Fitting a nanobody to an isochorismatase-like protein

This site poses a problem of mixed chemistry. Hydrophobic side chains lie among acidic and basic ones, beside a glycine-rich loop with exposed backbone. A binder has to cover the greasy parts while leaving buried polar groups with partners.

The target is an isochorismatase-like domain-containing protein: MSFEAGGYGEIGIGWGKRPAVIVVDFQLAFTDPAYALGQSAHIHAAVDRTAALLAFARANSVPVASCRTAWCGEKDMILWKATGVRDGMFHGDRPTQMDPRVFDPAYDVNFVKAGPSIFFGTPLVSYLIKAQVDTVIVTGCTTSGCVRASIIDCFSYGFRTIVPEDCVGDMGIEAHRANLLDVGRRYADVVDAEACLSEIRKLTAS

The starting binder is a nanobody: DVQLQASGGGSVQAGGSLRLSCVASQNISDIVFMGWYRQVPGSQRERVALINSGGTYYAGSVEGRFTISRDNAKNSIYLQMNNLKPEDSAVYYCRALYLDTYWGQGTQVTVSS

Computed backbone of the complex, before any changes:
């Protein structure tokens, strides 16, 4: 049986009235080419597109929340299979800092997380409820990793989940594409950044 | 792999209309989204319209004048372009986002004053 025969992707999630943008792990470990994991051109392009989306979102009073991954040390590091994240990812280390292109500390709310999802073990849901958010635009890296986990949690908490394909990035384009296909069939509407700008403009004009 | 065939371009006077078609080689209901892009020589392609199961989205410069639609039975998307302006002159490409990004061959639209 194919996905089409099962009705996967047949209907969309759509937009509500109060969007927010979340930014998953656009931190220097993954965006600064001085670091082993910071050399993906795909992630760099996604950072630039996300920066433009965030500037527009902030100018229109849209809530922005972001996260970065860090641990206290080996004792609280989860059983991470990617050896490239085992070093330099402790609180206070430069690789745990947000990329300045996507972070405005005067406006954005920022959470430190120890697991893949921005929702896991953070106050993000409380912040979104307080802000009366019903629609969440998910950006960040990697599409197949922390972004994927965050999309599933976002959907599971009942938010309308929107993923601009040019605001998420990965180490592998095949993994990026497969994960967008999977989430677009089940959990989220996959669009581009320009669609997000358009919808924010409509909502803030009325 | 997805093969995309775009057609329907041509020349028209300002204020006129054209309808572009793009036929996909596979079931478009399984594609993440499809869209129309346009390019003038020396510039990057810009997104004109996008359609998925959740709705339709347009560039600000064409909103209210262009309408994207889909026909799942014909594996096709369309772009109805009304009230055309000389600034709309470009090569128009259809795009499908699936397991990769796929582009159709361009179709020329020329709008004369």
């Amino acid at each position: 049986m194919s996905f089409e025969a099962g009705g996967y992707g047949e209907i969309g999630i759509g937009w509500g009235k109060r969007p927010a943008v979340i930014v998953v792990d656009f931190q220097l470990a993954f965006t600064d080419p001085a670091y082993a994991l910071g050399q993906s051109a795909h992630i760099h392009a996604a950072v630039d597109r996300t920066a433009a989306l965030l500037a527009f979102a902030r100018a229109n009073s849209v809530p922005v929340a972001s996260c970065r991954t860090a641990w206290c040390g080996e004792k609280d590091m989860i059983l991470w299979k990617a050896t490239g994240v085992r070093d330099g990812m402790f609180h206070g280390d430069r690789p745990t800092q947000m990329d300045p292109r996507v972070f405005d500390p005067a406006y954005d709310v920022n959470f430190v997380k120890a697991g893949p999802s921005i929702f896991f073990g953070t106050p993000l849901v409380s912040y979104l409820i307080k802000a009366q958010v019903d629609t969440v635009i998910v950006t960040g890296c990697t599409t197949s990793g922390c972004v994927r986990a965050s999309i599933i949690d976002c959907f599971s908490y009942g938010f309308r989940t929107i993923v601009p394909e040019d605001c998420v990035g990965d180490m592998g384009i095949e993994a990026h594409r497969a994960n967008l296909l999977d989430v677009g069939r089940r959990y989220a509407d996959v669009v581009d950044a320009e669609a997000c700008l358009s919808e924010i403009r409509k909502l803030t004009a009325s | 792999d997805v093969q995309l065939q775009a057609s329907g371009g041509g020349s028209v006077q300002a204020g006129g209309s054209l309808r572009l078609s793009c036929v996909a080689s596979q079931n478009i209901s399984d594609i993440v989204f499809m869209g129309w892009y346009r390019q003038v020589p020396g510039s990057q392609r810009e997104r004109v319209a996008l359609i998925n199961s959740g709705g339709t989205y347009y560039a600000g410069s064409v909103e209210g004048r262009f309408t994207i639609s889909r026909d799942n039975a014909k594996n096709s998307i369309y772009l109805q372009m009304n009230n055309l302006k000389p600034e709309d002159s470009a090569v128009y490409y259809c795009r499908a986002l699936y397991l990769d990004t796929y582009w159709g061959q361009g179709t020329q639209v020329t709008v004369s004053s």

Numbering runs sequentially along each chain, without an antibody scheme, and CDR1 to CDR3 are the nanobody's binding loops. All structures and effects on binding are computed, and none has been tested experimentally. Each round makes one change to the running best, initially the starting binder.

1. Is G54D likely to gain or lose affinity for the target? Prediction: likely to lose it. Binder G54, in CDR2, grazes target G12 and D189, and the aspartate variant has no reliable pose. Crowding or repulsion from D189 could be responsible. Glycine stays.

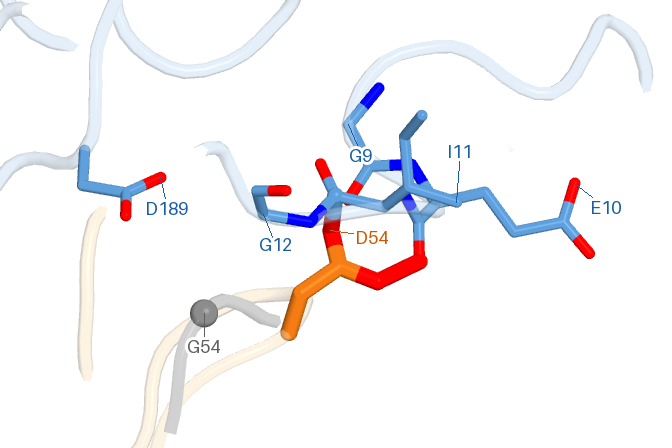
G54D near target G12 and D189, with the old residue in gray, the new in orange and the target's residues in blue. The close-ups each come from a single predicted structure, whose polar contacts are dashed; the text goes by what most predictions agree on, which may be fewer bonds.

2. How does T101L change affinity? Prediction: it probably lowers it. Binder T101, in CDR3, only brushes target R177, and with leucine the complex cannot be placed with confidence. So faint a contact does not explain the loss. Threonine stays.

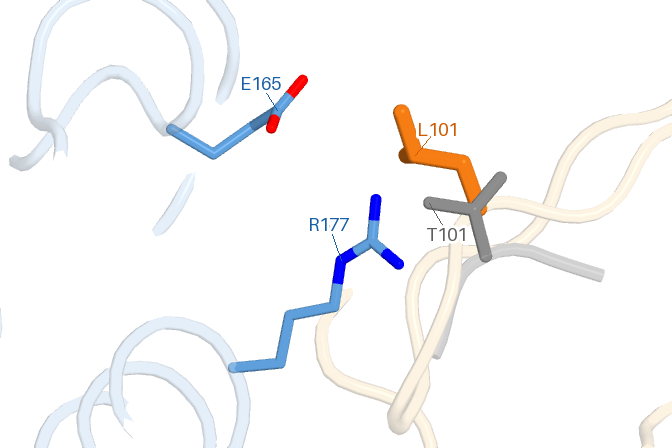
T101L with target E165 and R177.

3. Does S29N enhance binding? Prediction: yes, it does. In CDR1, serine skims target E4, whereas asparagine skims target Y8 and G9. An amide is reasonable beside exposed backbone, but these light contacts offer no clear cause. S29N becomes the running best.

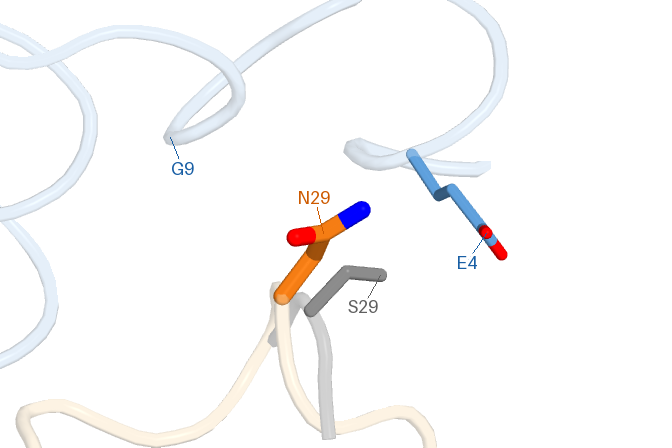
S29N with target E4 and G9.

4. Is N52S at least as good as the running best? Prediction: no, it falls far short. Binder N52, in CDR2, hydrogen-bonds to the backbone of target V190, on a strand. Serine yields no dependable pose, perhaps because it is too short to make that bond. Asparagine stays.

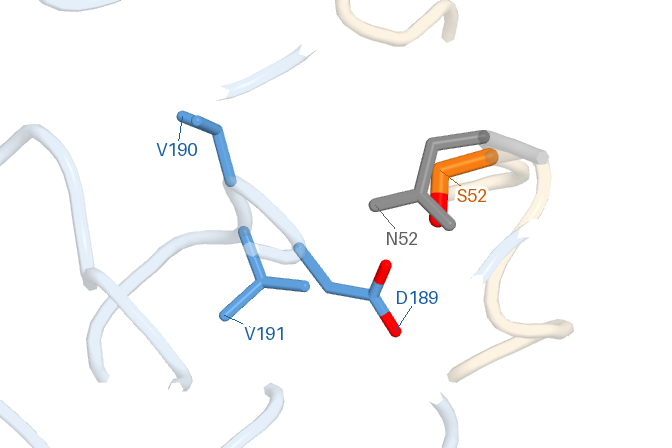
N52S with target D189, V190 and V191.

5. Does A59F loosen the binder's hold? Prediction: yes, greatly. Binder A59, in CDR2, lies just within reach of target E194, and the phenylalanine variant finds no convincing pose. A large nonpolar ring may fit poorly against this acidic stretch of helix. Alanine stays.

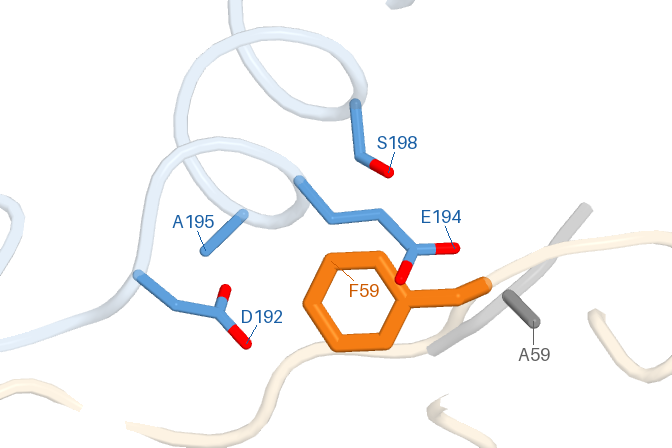
A59F, laid onto the earlier design's pose, with target D192, E194, A195 and S198.

6. Would G54F gain or lose affinity? Prediction: it is likely to lose a great deal. Binder G54 lightly meets target G12, G14 and D189, and phenylalanine leaves the pose uncertain. Since an uncharged ring also fares badly here, lack of room is a better shared explanation than charge. Glycine stays.

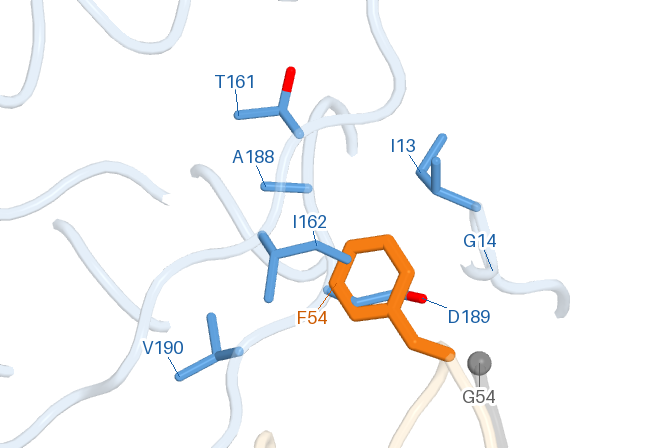
G54F, laid onto the earlier design's pose, with target G14, I162, D189 and V190.

7. What does D100G do to affinity? Prediction: it probably leaves it about unchanged. Binder D100, in CDR3, forms a salt bridge with target R177, which glycine hardly reaches. The bridge seems to add little, as often happens when water competes for both charges. The change is not carried forward.

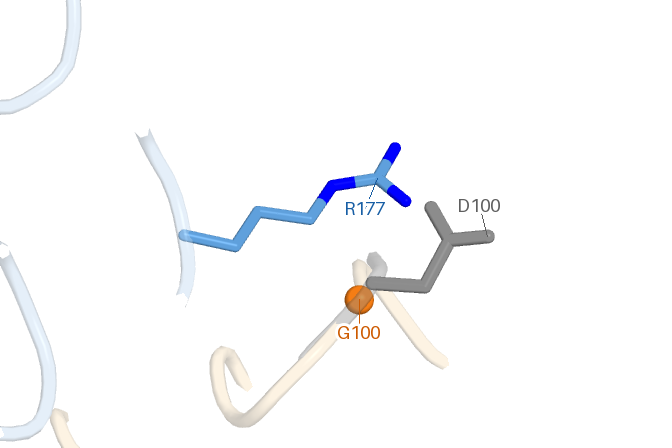
D100G with target R177.

8. Does V32I improve binding? Prediction: yes, it improves it. Binder V32, in CDR1, rests against target L181 and V190. Isoleucine keeps both and also reaches L180, so its extra carbon plausibly fills spare room in this hydrophobic patch. V32I joins S29N in the running best.

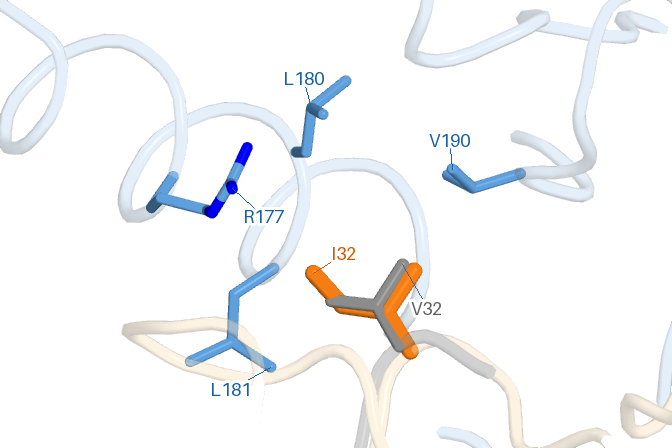
V32I with target L180, L181 and V190.

9. Does I32W match or beat the running best? Prediction: no, it falls well below it. Binder I32 nestles against target L180, L181 and V190, while tryptophan gives no trustworthy pose. The patch apparently has space for one more carbon than valine offers, but not for a double ring. Isoleucine stays.

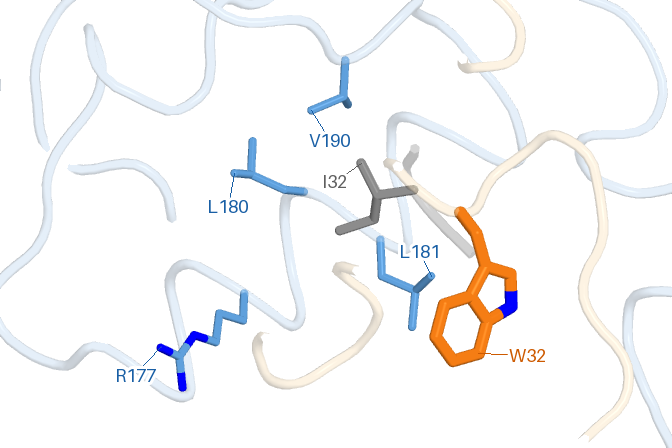
I32W with target L180, L181 and V190.

10. Does S53F weaken the hold on the target? Prediction: no, the hold becomes much firmer. Binder S53, in CDR2, hydrogen-bonds to the backbone of target G9 and G12 and touches I11. Phenylalanine instead lies against target G9, L181, G184 and R185, where the glycines probably let a flat ring settle close.

The pose also shifts. Binder N29 now packs against target E4 and hydrogen-bonds to it, and its backbone bonds to R185. Binder D30 no longer sits by the like charge of E4, while binder N27 loses its contact with E4 and binder R47 its salt bridge to target D192. The gain may reflect both the ring and this rearrangement. S53F joins the running best.

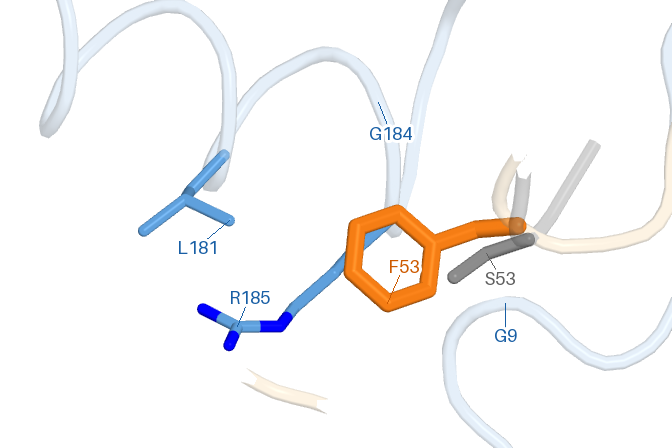
S53F, with the old binder laid onto the new pose, beside target G9, L181, G184 and R185.

11. Is Y57L likely to gain or lose affinity? Prediction: likely to lose much of it. Binder Y57, in CDR2, lies against target W15, D189, V191 and E199 and hydrogen-bonds to D189. Leucine retains only V191 and E199, suggesting that the ring's reach, its hydroxyl or both matter. Tyrosine stays.

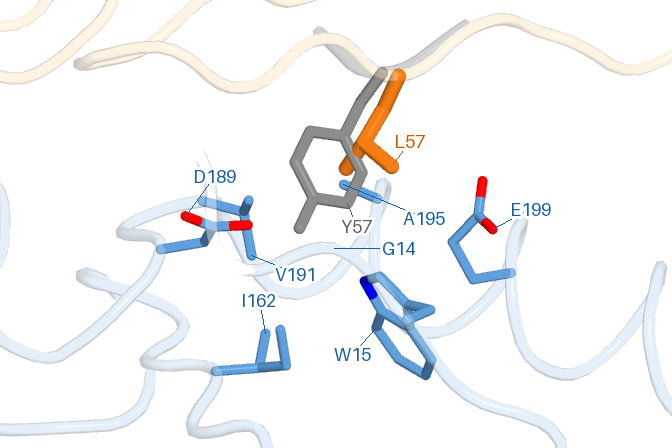
Y57L with target W15, D189, V191 and E199.

12. How does N29M affect affinity? Prediction: it probably lowers it sharply. Binder N29 hydrogen-bonds to target E4 and, through its backbone, to R185. Methionine loses both and leans on target E10, while binder R47 picks up a contact with target E194. The new packing seems a poor exchange for those polar bonds. Asparagine stays.

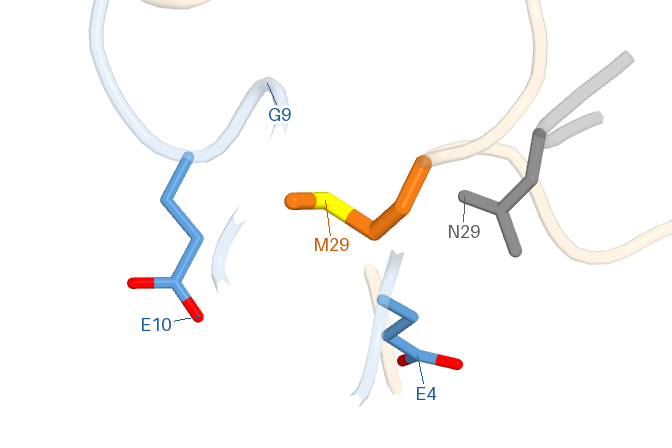
N29M with target E4, G9 and E10.

13. Does Y98A enhance binding? Prediction: no, it reduces it. Binder Y98, in CDR3, lies against target R177, which alanine scarcely meets. Aromatic rings pair well with arginine, and losing that surface probably accounts for the drop. Tyrosine stays.

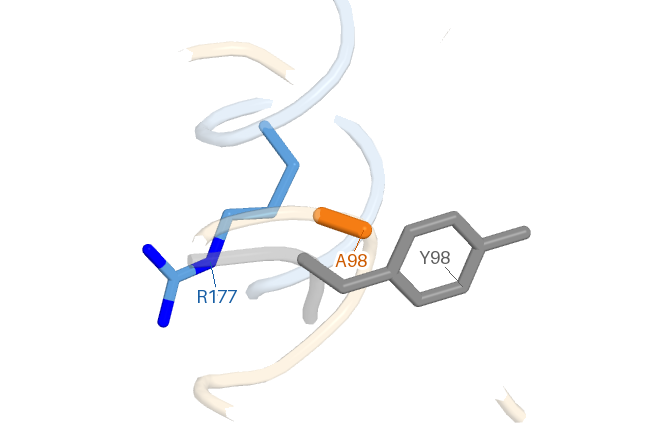
Y98A with target R177.

14. Is G54A as good as the running best? Prediction: no, it falls far short. In the current pose, binder G54 makes backbone-to-backbone hydrogen bonds with target G9 and G12. Even a methyl group leaves no credible pose. Together with aspartate and phenylalanine, this suggests that the position needs glycine's small size or backbone freedom, and glycine stays.

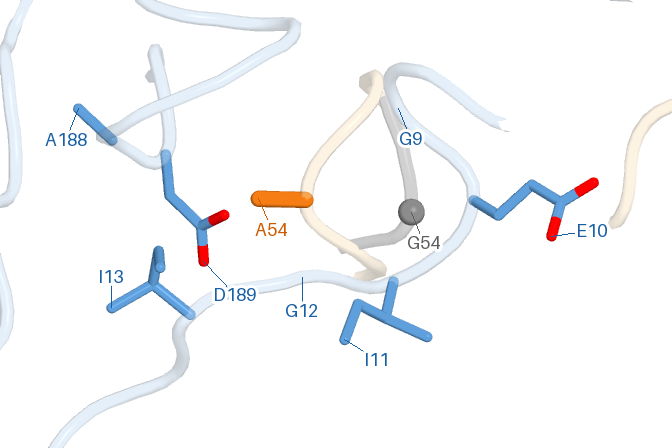
G54A, laid onto the earlier design's pose, with target G9, G12 and D189.

15. Does Y98F reduce the binder's hold? Prediction: no, the hold is about the same. Phenylalanine sits against target R177 as tyrosine does. Set beside the alanine result, this points to the ring as the useful part and the hydroxyl as dispensable. The running best keeps tyrosine.

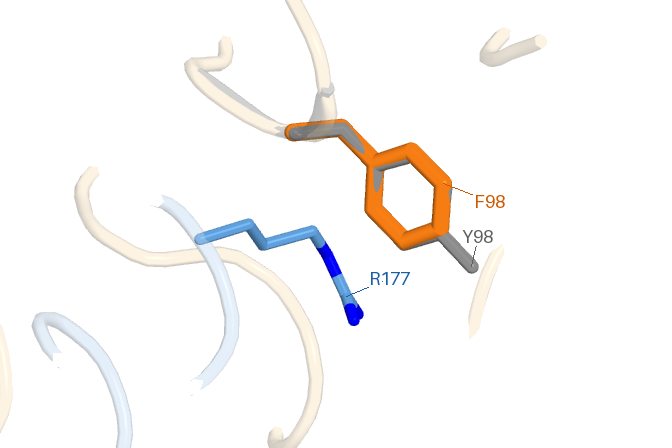
Y98F with target R177.

16. Would F53Y gain or lose affinity? Prediction: it is likely to lose heavily. Binder F53 covers target G9, L181, G184 and R185. Tyrosine keeps G9 but moves to target E10 and I11, with a backbone bond to G12, perhaps because its hydroxyl cannot be accommodated where the ring sat.

The pose shifts too. Binder N27 gains a hydrogen bond to target E4, and binder R47 and L50 gain a salt bridge and packing, respectively, with target D192. Hydrogen bonds are lost from binder N29 to target R185, binder D30 to target R177 and binder Y37 to target D192. Phenylalanine stays.

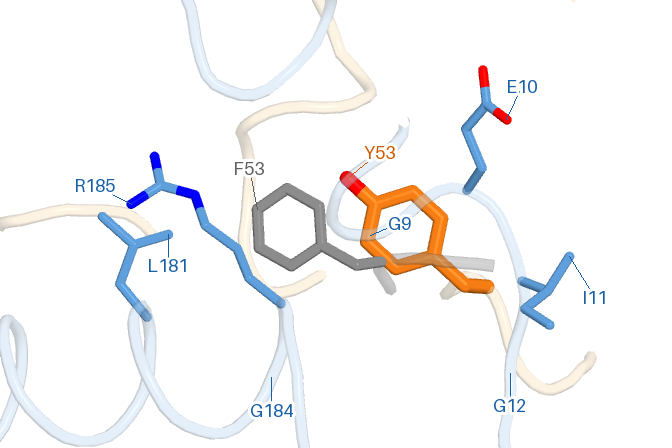
F53Y with target G9, E10, I11, L181, G184 and R185.

The best design overall is S29N+V32I+S53F, with a confidently modeled interface and far better predicted binding than the start: DVQLQASGGGSVQAGGSLRLSCVASQNINDIIFMGWYRQVPGSQRERVALINFGGTYYAGSVEGRFTISRDNAKNSIYLQMNNLKPEDSAVYYCRALYLDTYWGQGTQVTVSS

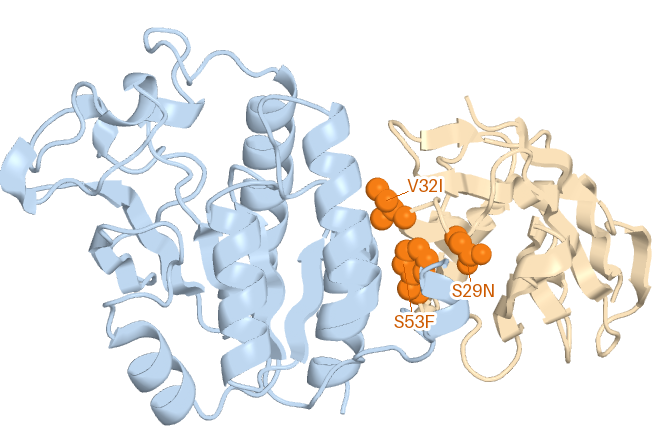
The whole final complex, target in pale blue and binder in pale orange, with side chains that differ from the start as orange spheres.

For this target, the predictions favor closely sized hydrophobic side chains: isoleucine at binder position 32 against target L180, L181 and V190, and phenylalanine at 53 against target G9, L181, G184 and R185. They favor tyrosine at 57 by target W15 and D189, and either tyrosine or phenylalanine at 98 against target R177.

The preferred polar anchors are binder N29, facing target E4, and binder N52, bonded to the backbone of target V190, with binder G54 against the glycine-rich loop. Binder F33 and R95 also meet target E165, though neither was varied, and the salt bridge from binder D100 appeared dispensable in the earlier pose.

The predictions discourage a side chain at binder position 54, tryptophan at 32, tyrosine at 53, methionine at 29, larger nonpolar residues at 59 and 101, and trimming the side chains at 52, 57 and 98.